Shaping a minibinder against a DUF3081 protein

The starting design is a 91-residue helical minibinder that lays its first and third helices against a DUF3081 domain-containing protein from an uncultured Endozoicomonas species. All structures and binding outcomes here are computed, not measured.

Target sequence: MEQHIDLHKCHYAFATILSDGEKTDRGYCLNGVWAESLDDGYTVRLFDGVSELLIFFHNKYELNSPDTATAEKFMASVCRIAERTSPKTKE

Starting binder sequence: SSREERLARFLELLDEVLNKEELIFEYAEQIEAARAAGDTALIAELQGKINKLAAEIGALFAEMAELNDRYREVLRKMWQALQRFVKEVNQ

The predicted pose of the binder on its target:
């Protein structure tokens, strides 16, 4: 089953973790989500203890998780981080 | 705060980069079709559009690097990957 992933939000989450997160042995961490840049020159990785999202060049991605429910929880955590710093314009 | 303003500006620039990359990838697909059709004038036109977008992204990366030191190496990696892609398209 194909998942609908908003890669812009994922990139926002990555940038937010690097900006506001704590440095760790594996990149930076904010709210239980880690972010690191891989050595291949363009892949960024968001992960927790059970899931990972790899974002490749060319707007491709790979979401690795034990099952769909776990993947959904992980992506919700990523989205919450992206929304933490997303400005909302007043209507 | 200055920190919140810098992150907000960084995310605005990041959004511009992501949108320009999408255009680059769309034009690259059109180049593949133009090569199959032997349309060398269209290939050159599309390569010019890609070169301009890539230059604009480079300028955005330079500005973003001043806003977030932790993202500097990620931007360097992204720039190298984009430059490799553009060279392949221009062959």
């Amino acid at each position: 089953m194909e998942q609908h992933i908003d890669l812009h939000k994922c990139h926002y989450a990555f940038a937010t973790i690097l900006s506001d997160g704590e440095k760790t042995d594996r990149g930076y961490c904010l709210n239980g989500v880690w972010a690191e840049s891989l050595d291949d020159g363009y892949t960024v990785r968001l992960f927790d203890g059970v899931s990972e999202l790899l974002i490749f060049f060319h707007n491709k991605y790979e979401l690795n998780s034990p099952d769909t429910a776990t993947a959904e929880k992980f992506m919700a955590s990523v989205c919450r981080i992206a929304e933490r710093t997303s400005p909302k314009t007043k209507e | 705060s200055s920190r919140e303003e810098r992150l907000a500006r960084f995310l605005e620039l990041l959004d511009e980069v992501l949108n320009k990359e999408e255009l680059i990838f769309e034009y690259a697909e059109q180049i593949e079709a133009a090569r199959a059709a032997g349309d060398t004038a269209l290939i050159a036109e599309l390569q010019g559009k890609i070169n301009k977008l890539a230059a604009e992204i480079g300028a955005l990366f330079a500005e973003m690097a001043e806003l977030n030191d932790r993202y500097r190496e990620v931007l360097r990696k992204m720039w190298q990957a984009l430059q490799r892609f553009v060279k392949e398209v221009n062959q």

On the binder's first helix, Leu7, Phe10, Leu11, Leu14 and Leu18 lie along a target helix bearing His8, His11, Tyr12, Ala15 and Ser19. Binder Asp15 and Glu22 add hydrogen bonds, and binder Phe25 reaches target Phe57, His58 and Asn59. The third helix runs from binder Arg70, beside target Leu18 and Gly21, to binder Phe85, against target Phe57. Each round makes replacements in the binder and is compared with the working design, the best found so far.

Round 1 introduces Arg70→Lys and Lys77→Arg, and predicted binding is much weaker. Arg70 hydrogen-bonds to the backbone of target Leu18 and Gly21, where a helix gives way to a loop. Lysine bonds to target Leu18 and Ser19 instead. At position 77, arginine still touches target Gly41 but loses the bonds to target Ser37 and Leu38. Both swaps preserve charge, so side-chain geometry probably matters. The starting design stays.

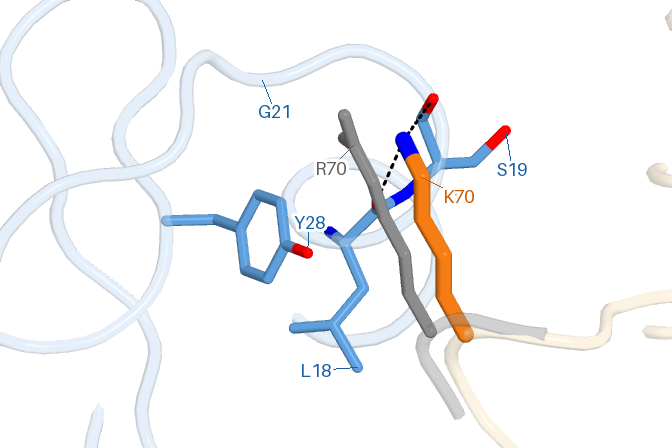
Arg70→Lys beside target Leu18, Ser19, Gly21 and Tyr28, with the old side chain gray, the new one orange and target residues blue. Each close-up shows one of several predicted models, with close polar atoms joined by dashes; the text goes by what most predictions agree on, which may be fewer bonds.

Round 2 brings Asp15→Arg, Asn19→Glu and Ala59→Lys, and the design ranks higher. Arg15 gives up aspartate's hydrogen bonds to target His8 and Tyr12 and only grazes Tyr12. Asn19 merely brushes target His8, and neither Glu19 nor Lys59 has a lasting partner. These contacts do not explain the gain. All three replacements enter the working design.

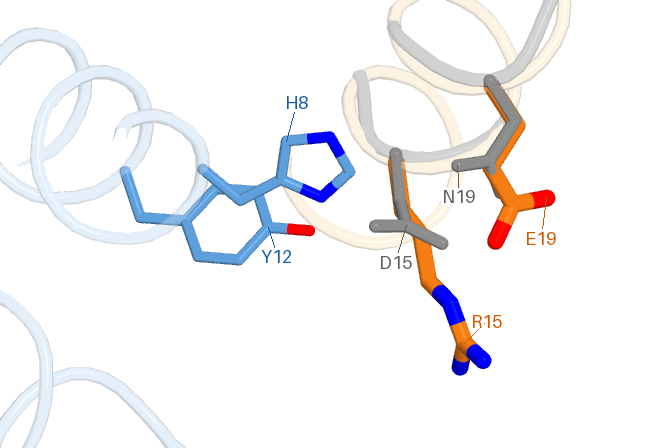
Asp15→Arg and Asn19→Glu near target His8 and Tyr12.

With Leu14→Phe and Phe25→Gln in round 3, predicted binding is weaker. Leu14 rests against target His11 and Tyr12, whereas phenylalanine keeps only His11. Gln25 retains target His58 but loses Phe57, a ring better suited to a nonpolar partner. The binder shifts, and its Glu22 stops bonding to target His8. Neither replacement is kept.

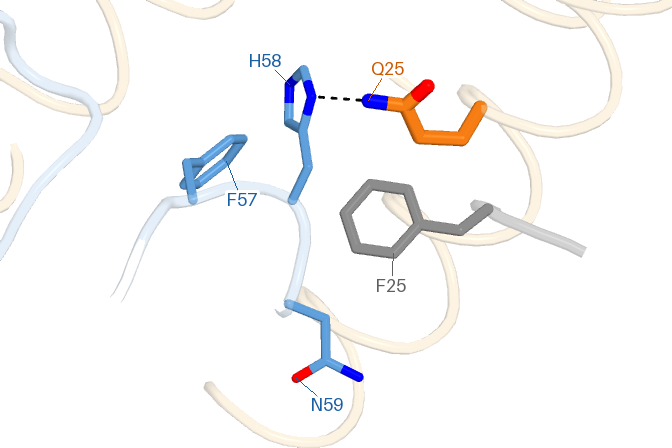
Phe25→Gln with target Phe57, His58 and Asn59.

Round 4 pairs Leu14→Phe with Glu21→Pro, and the result ranks far lower. Phe14 again misses target Tyr12, the binder again moves, and the bond from its Glu22 to target His8 again disappears. The repetition suggests that a bulky ring fits poorly at position 14. Pro21 gains a contact with target Phe57 that glutamate lacks, but it may also bend the first helix. The pair is dropped.

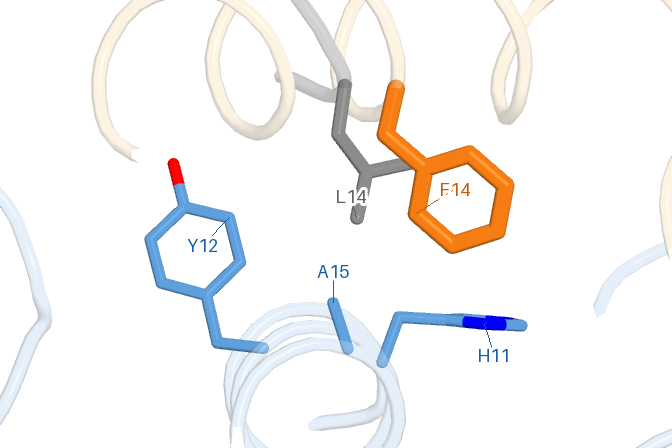
Leu14→Phe with target His11, Tyr12 and Ala15.

In round 5, the combination of Tyr71→Pro, Leu75→Tyr and Phe85→Tyr is predicted to be beneficial. Tyr71 covers target Phe14, Ala15 and Leu18, while proline touches only Leu18. Tyr75 takes over the contact with target Phe14, which Leu75 does not steadily reach. Tyr85 stays against target Phe57 and His58 and adds a hydrogen bond to His58, something phenylalanine's side chain cannot do. The relocated aromatic contact and the added hydroxyl may both help, though their shares cannot be separated. This becomes the working design.

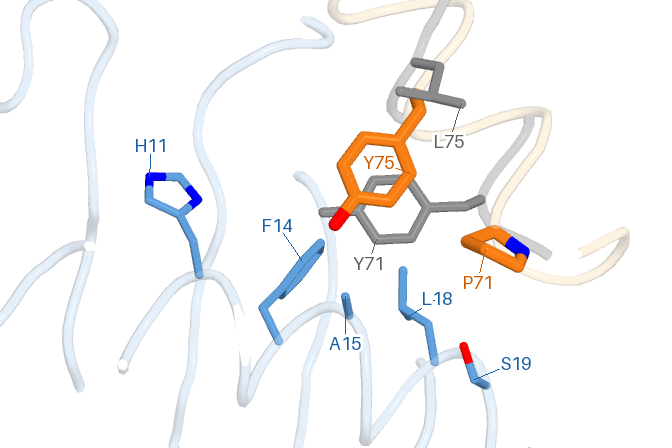
Tyr71→Pro and Leu75→Tyr with target His11, Phe14, Ala15, Leu18 and Ser19.

Round 6 combines Phe10→Met, Leu18→Asn and Phe25→Gln, and predicted binding is far weaker. In the working design, Phe10 lies on target Ala15, Leu18 on target His8 and His11, and Phe25 on target Phe57 and His58. The variant cannot be placed reliably, so its contacts are unknown. Losing so much nonpolar surface along one helix is a plausible cause, and the set is discarded.

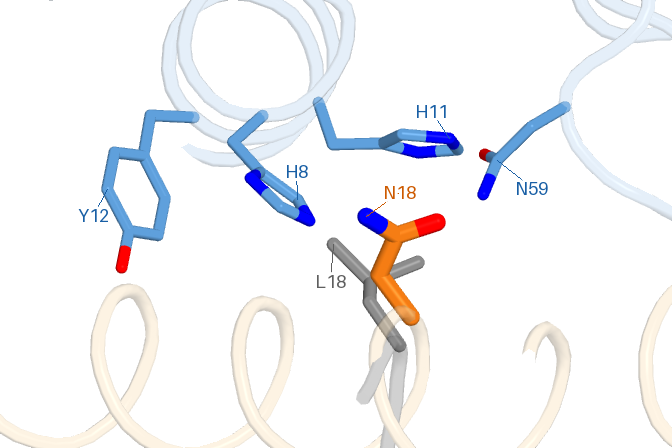
Leu18→Asn with target His8, His11, Tyr12 and Asn59.

Tyr75→Pro and Ala81→Met, in round 7, are together predicted to be strongly deleterious. Proline loses tyrosine's contact with target Phe14 and, lacking a backbone NH, may disturb the third helix. Met81 keeps alanine's contact with target Tyr42 and also reaches Phe57, evidently without rescuing the design. Tyr75 and Ala81 remain.

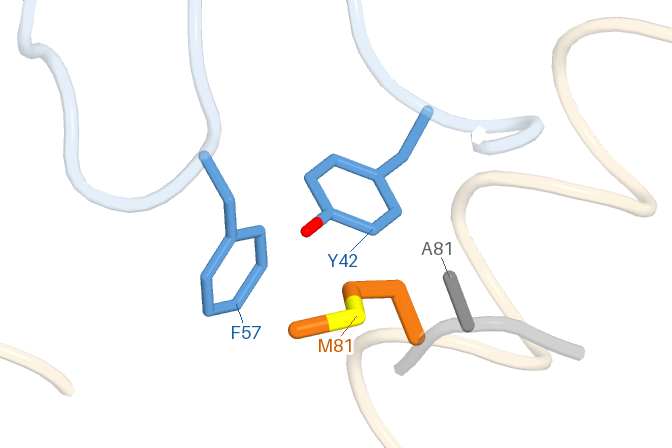
Ala81→Met with target Tyr42 and Phe57.

Round 8 makes Ala8→Lys, Arg70→Asn and Tyr85→Phe, and the design ranks lower. Position 8 has no lasting target contact either way. Arg70 now bonds to the backbone of target Leu18, Ser19 and Gly21; the shorter asparagine keeps only Leu18 among these, while gaining a bond to target Tyr28. Phe85 preserves the packing but loses the bond to target His58. Like lysine earlier, asparagine misses Gly21, which suggests that arginine's long reach and forked tip suit this stretch of backbone. Nothing is carried forward.

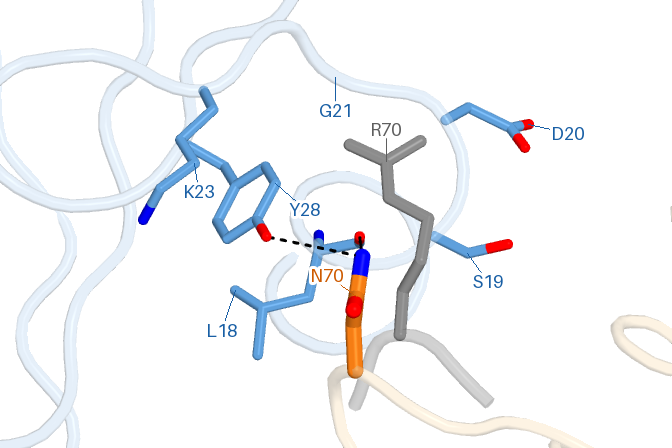
Arg70→Asn with target Leu18, Ser19, Asp20, Gly21, Lys23 and Tyr28.

After Glu5→Ser and Phe25→Leu in round 9, predicted binding is weaker. Position 5 has no steady target partner with either residue. Leu25 touches target His58 but not Phe57, and binder Tyr75 slips off target Phe14. Position 25 is the likelier cause, and being hydrophobic appears insufficient there without the extent of a ring. The working design stands.

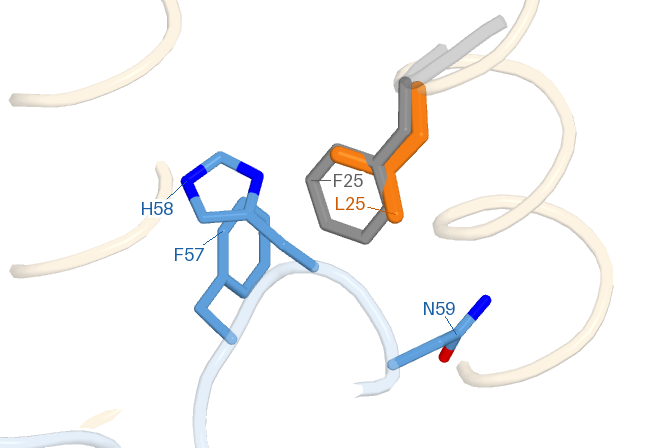
Phe25→Leu with target Phe57, His58 and Asn59.

Round 10 introduces Asn68→Leu and Met78→Arg, and predicted binding is stronger. Leu68, in a binder loop, gives up a hydrogen bond to target Ser19 and only skims it. Met78 lies against target Phe14, but arginine engages a target loop, packing on Tyr42 and bonding to both its side chain and backbone, while its own backbone bonds to target Gly41. Binder Phe25 also reaches target Tyr42, and binder Glu29 bonds to target His58. The network around Arg78 is the likeliest explanation, although that replacement is not tested alone. Both join the working design.

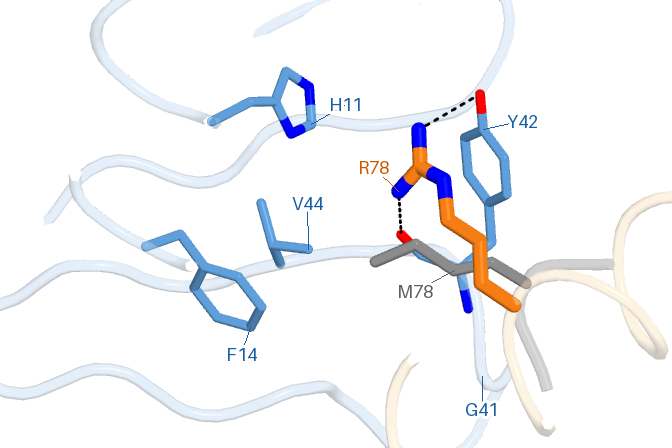
Met78→Arg with target His11, Phe14, Gly41, Tyr42 and Val44.

Round 11, with Arg15→Ala, Tyr75→Leu and Ala81→Asp, ranks much lower. Arg15 by now packs against target Tyr12, which alanine hardly reaches, and Leu75 lets go of target Phe14. Asp81 gains a bond to the backbone of target Tyr42 but loses Gly41, and puts a charge where a methyl group sits snugly. Binder Glu21 and Phe25 both lose their hold on target Tyr42, so the new bond seems a poor trade. The variant is set aside.

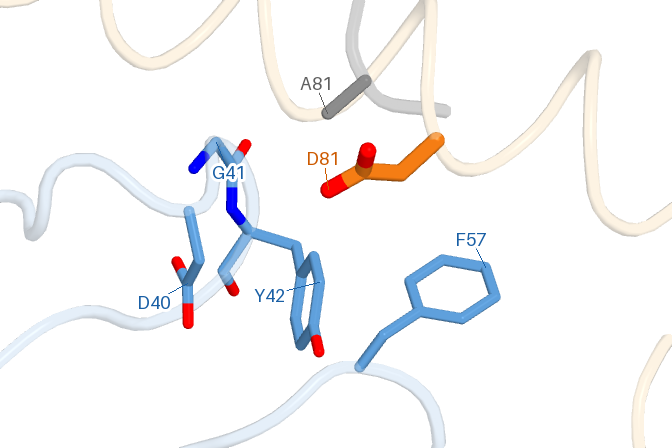
Ala81→Asp with target Asp40, Gly41, Tyr42 and Phe57.

Round 12 applies Phe25→Leu and Arg78→Lys, a pair predicted to be highly deleterious. Leu25 keeps target His58 but loses Tyr42 and Phe57. Of arginine's network, Lys78 retains only the bond to the backbone of target Tyr42. The bonds from binder Glu21 to target Tyr42 and from binder Glu29 to target His58 vanish too. As at position 70, positive charge alone seems no substitute for arginine's flat guanidinium group. Phe25 and Arg78 stay.

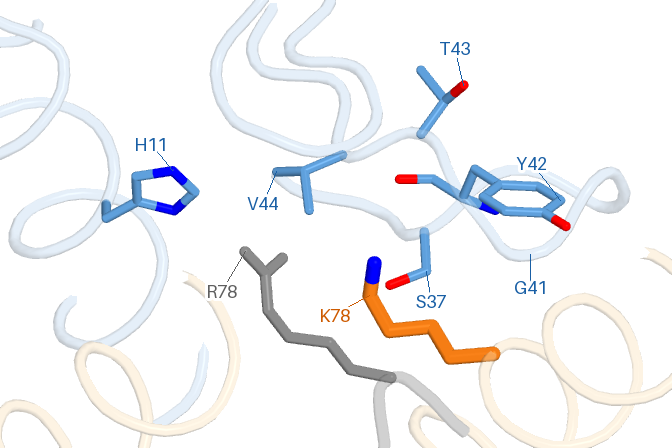
Arg78→Lys with target His11, Ser37, Gly41, Tyr42, Thr43 and Val44.

Leu7→Ile and Tyr75→Asp follow in round 13, and predicted binding is much weaker. Leu7 only brushes target Thr16, Ser19, Asp20 and Thr85, whereas Tyr75 rests on target Phe14. No dependable binding arrangement emerges for the variant. A short, charged aspartate facing a nonpolar ring is the more obvious suspect, but isoleucine may contribute. Neither is adopted.

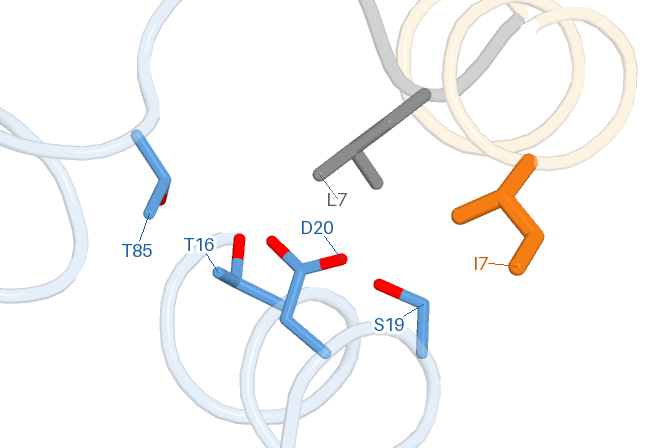
Leu7→Ile with target Thr16, Ser19, Asp20 and Thr85.

In round 14, Leu18→Arg, Phe25→Val and Ala81→Leu yield a design that ranks far lower. Arg18 preserves the packing on target His8 and His11 and adds a bond to target Asn59. Leu81 reaches target Phe57 but leaves Gly41. The small Val25 loses target Tyr42 and Phe57, keeping only His58, and binder Glu21 also detaches from Tyr42. The losses around these target rings apparently outweigh the additions, and the working design is unchanged.

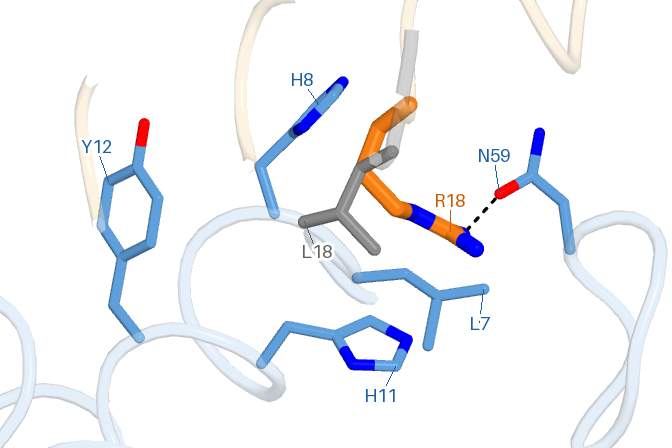
Binder Leu18→Arg with target Leu7, His8, His11, Tyr12 and Asn59.

Round 15 makes Leu11→Phe and Tyr75→Arg, and predicted binding is again much weaker. Phe11 keeps target Tyr12 and Thr85 and adds Ala15, but binder Phe10 loses Ala15 and binder Arg15 loses Tyr12, perhaps through crowding. Arg75 finds no lasting partner. Like leucine, proline and aspartate, it shows none of tyrosine's contact with target Phe14, which supports a preference for a ring here. Both replacements are left behind.

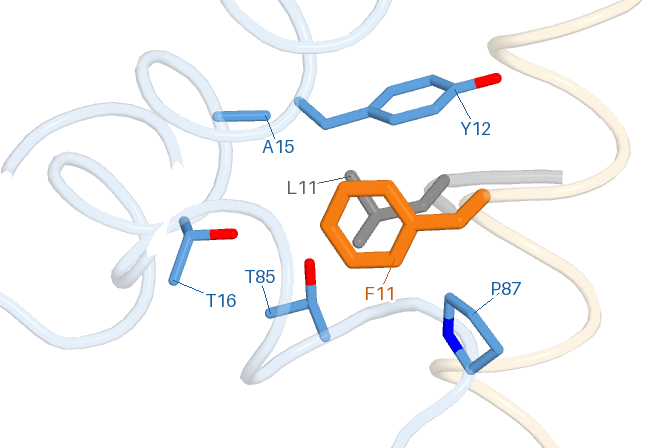
Leu11→Phe with target Tyr12, Ala15, Thr16, Thr85 and Pro87.

Round 16 brings Glu21→Gln, Glu22→Ile and Phe25→Tyr, together predicted to be strongly deleterious. Gln21 loses glutamate's bond and packing with target Tyr42, and the nonpolar Ile22 cannot bond to target His8. Tyr25 leaves target Tyr42 and His58 and only grazes Phe57. The binder shifts, and its Glu29 parts from target His58. The added hydroxyl may fit badly, but the lost glutamates could equally be responsible. The set is not kept.

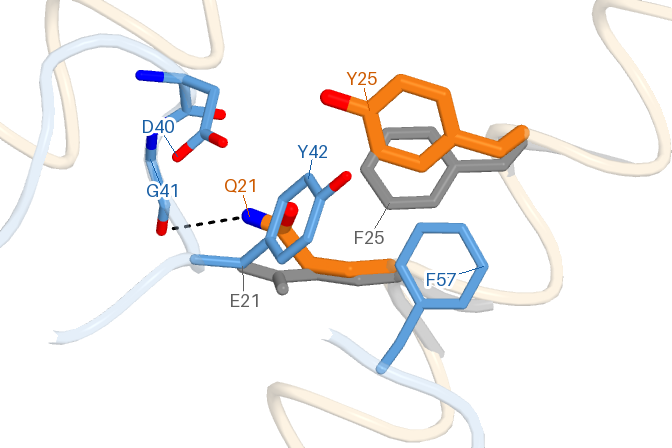
Phe25→Tyr and Glu21→Gln with target Asp40, Gly41, Tyr42 and Phe57, the old binder overlaid on the new pose.

The best design overall is the one from round 10, which carries Asp15→Arg, Asn19→Glu, Ala59→Lys, Asn68→Leu, Tyr71→Pro, Leu75→Tyr, Met78→Arg and Phe85→Tyr. It ranks far higher than the start, and its interface is predicted with confidence.

Final binder sequence: SSREERLARFLELLREVLEKEELIFEYAEQIEAARAAGDTALIAELQGKINKLAAEIGKLFAEMAELLDRPREVYRKRWQALQRYVKEVNQ

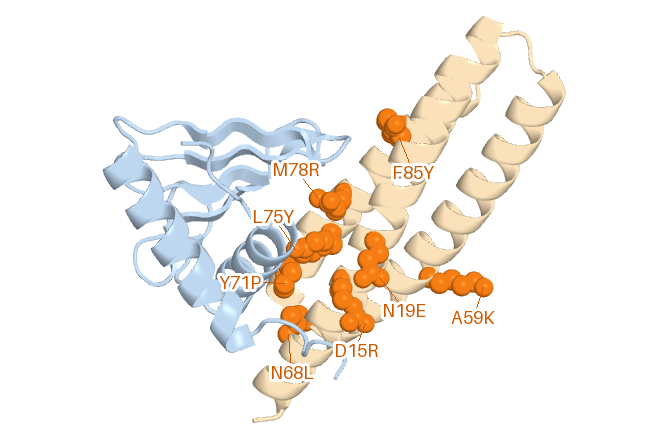
The whole final complex, with the target pale blue, the binder pale orange and side chains that differ from the start as orange spheres.

The predictions favor a binder that covers the target's exposed rings and hydrogen-bonds to the loops beside them. On the first helix, that means Phe10, Leu11, Leu14 and Leu18 against the target helix, and Phe25 spanning target Tyr42, Phe57 and His58. Binder Glu21, Glu22 and Glu29 supply bonds to target Tyr42, His8 and His58, respectively.

On the third helix, the predictions favor Arg70 for the target backbone from Leu18 to Gly21, Tyr75 for target Phe14, and Arg78 for target Gly41 and Tyr42. A small Ala81 sits against that same loop, and Tyr85 offers both a ring and a hydroxyl to target His58.

Because replacements come in groups, these preferences are inferences. The predictions argue against lysine in place of either arginine, rings at binder positions 11 and 14, larger or charged residues at 81, and giving up Phe25 or Tyr75. They also disfavor adding a contact at the cost of those its neighbors already make.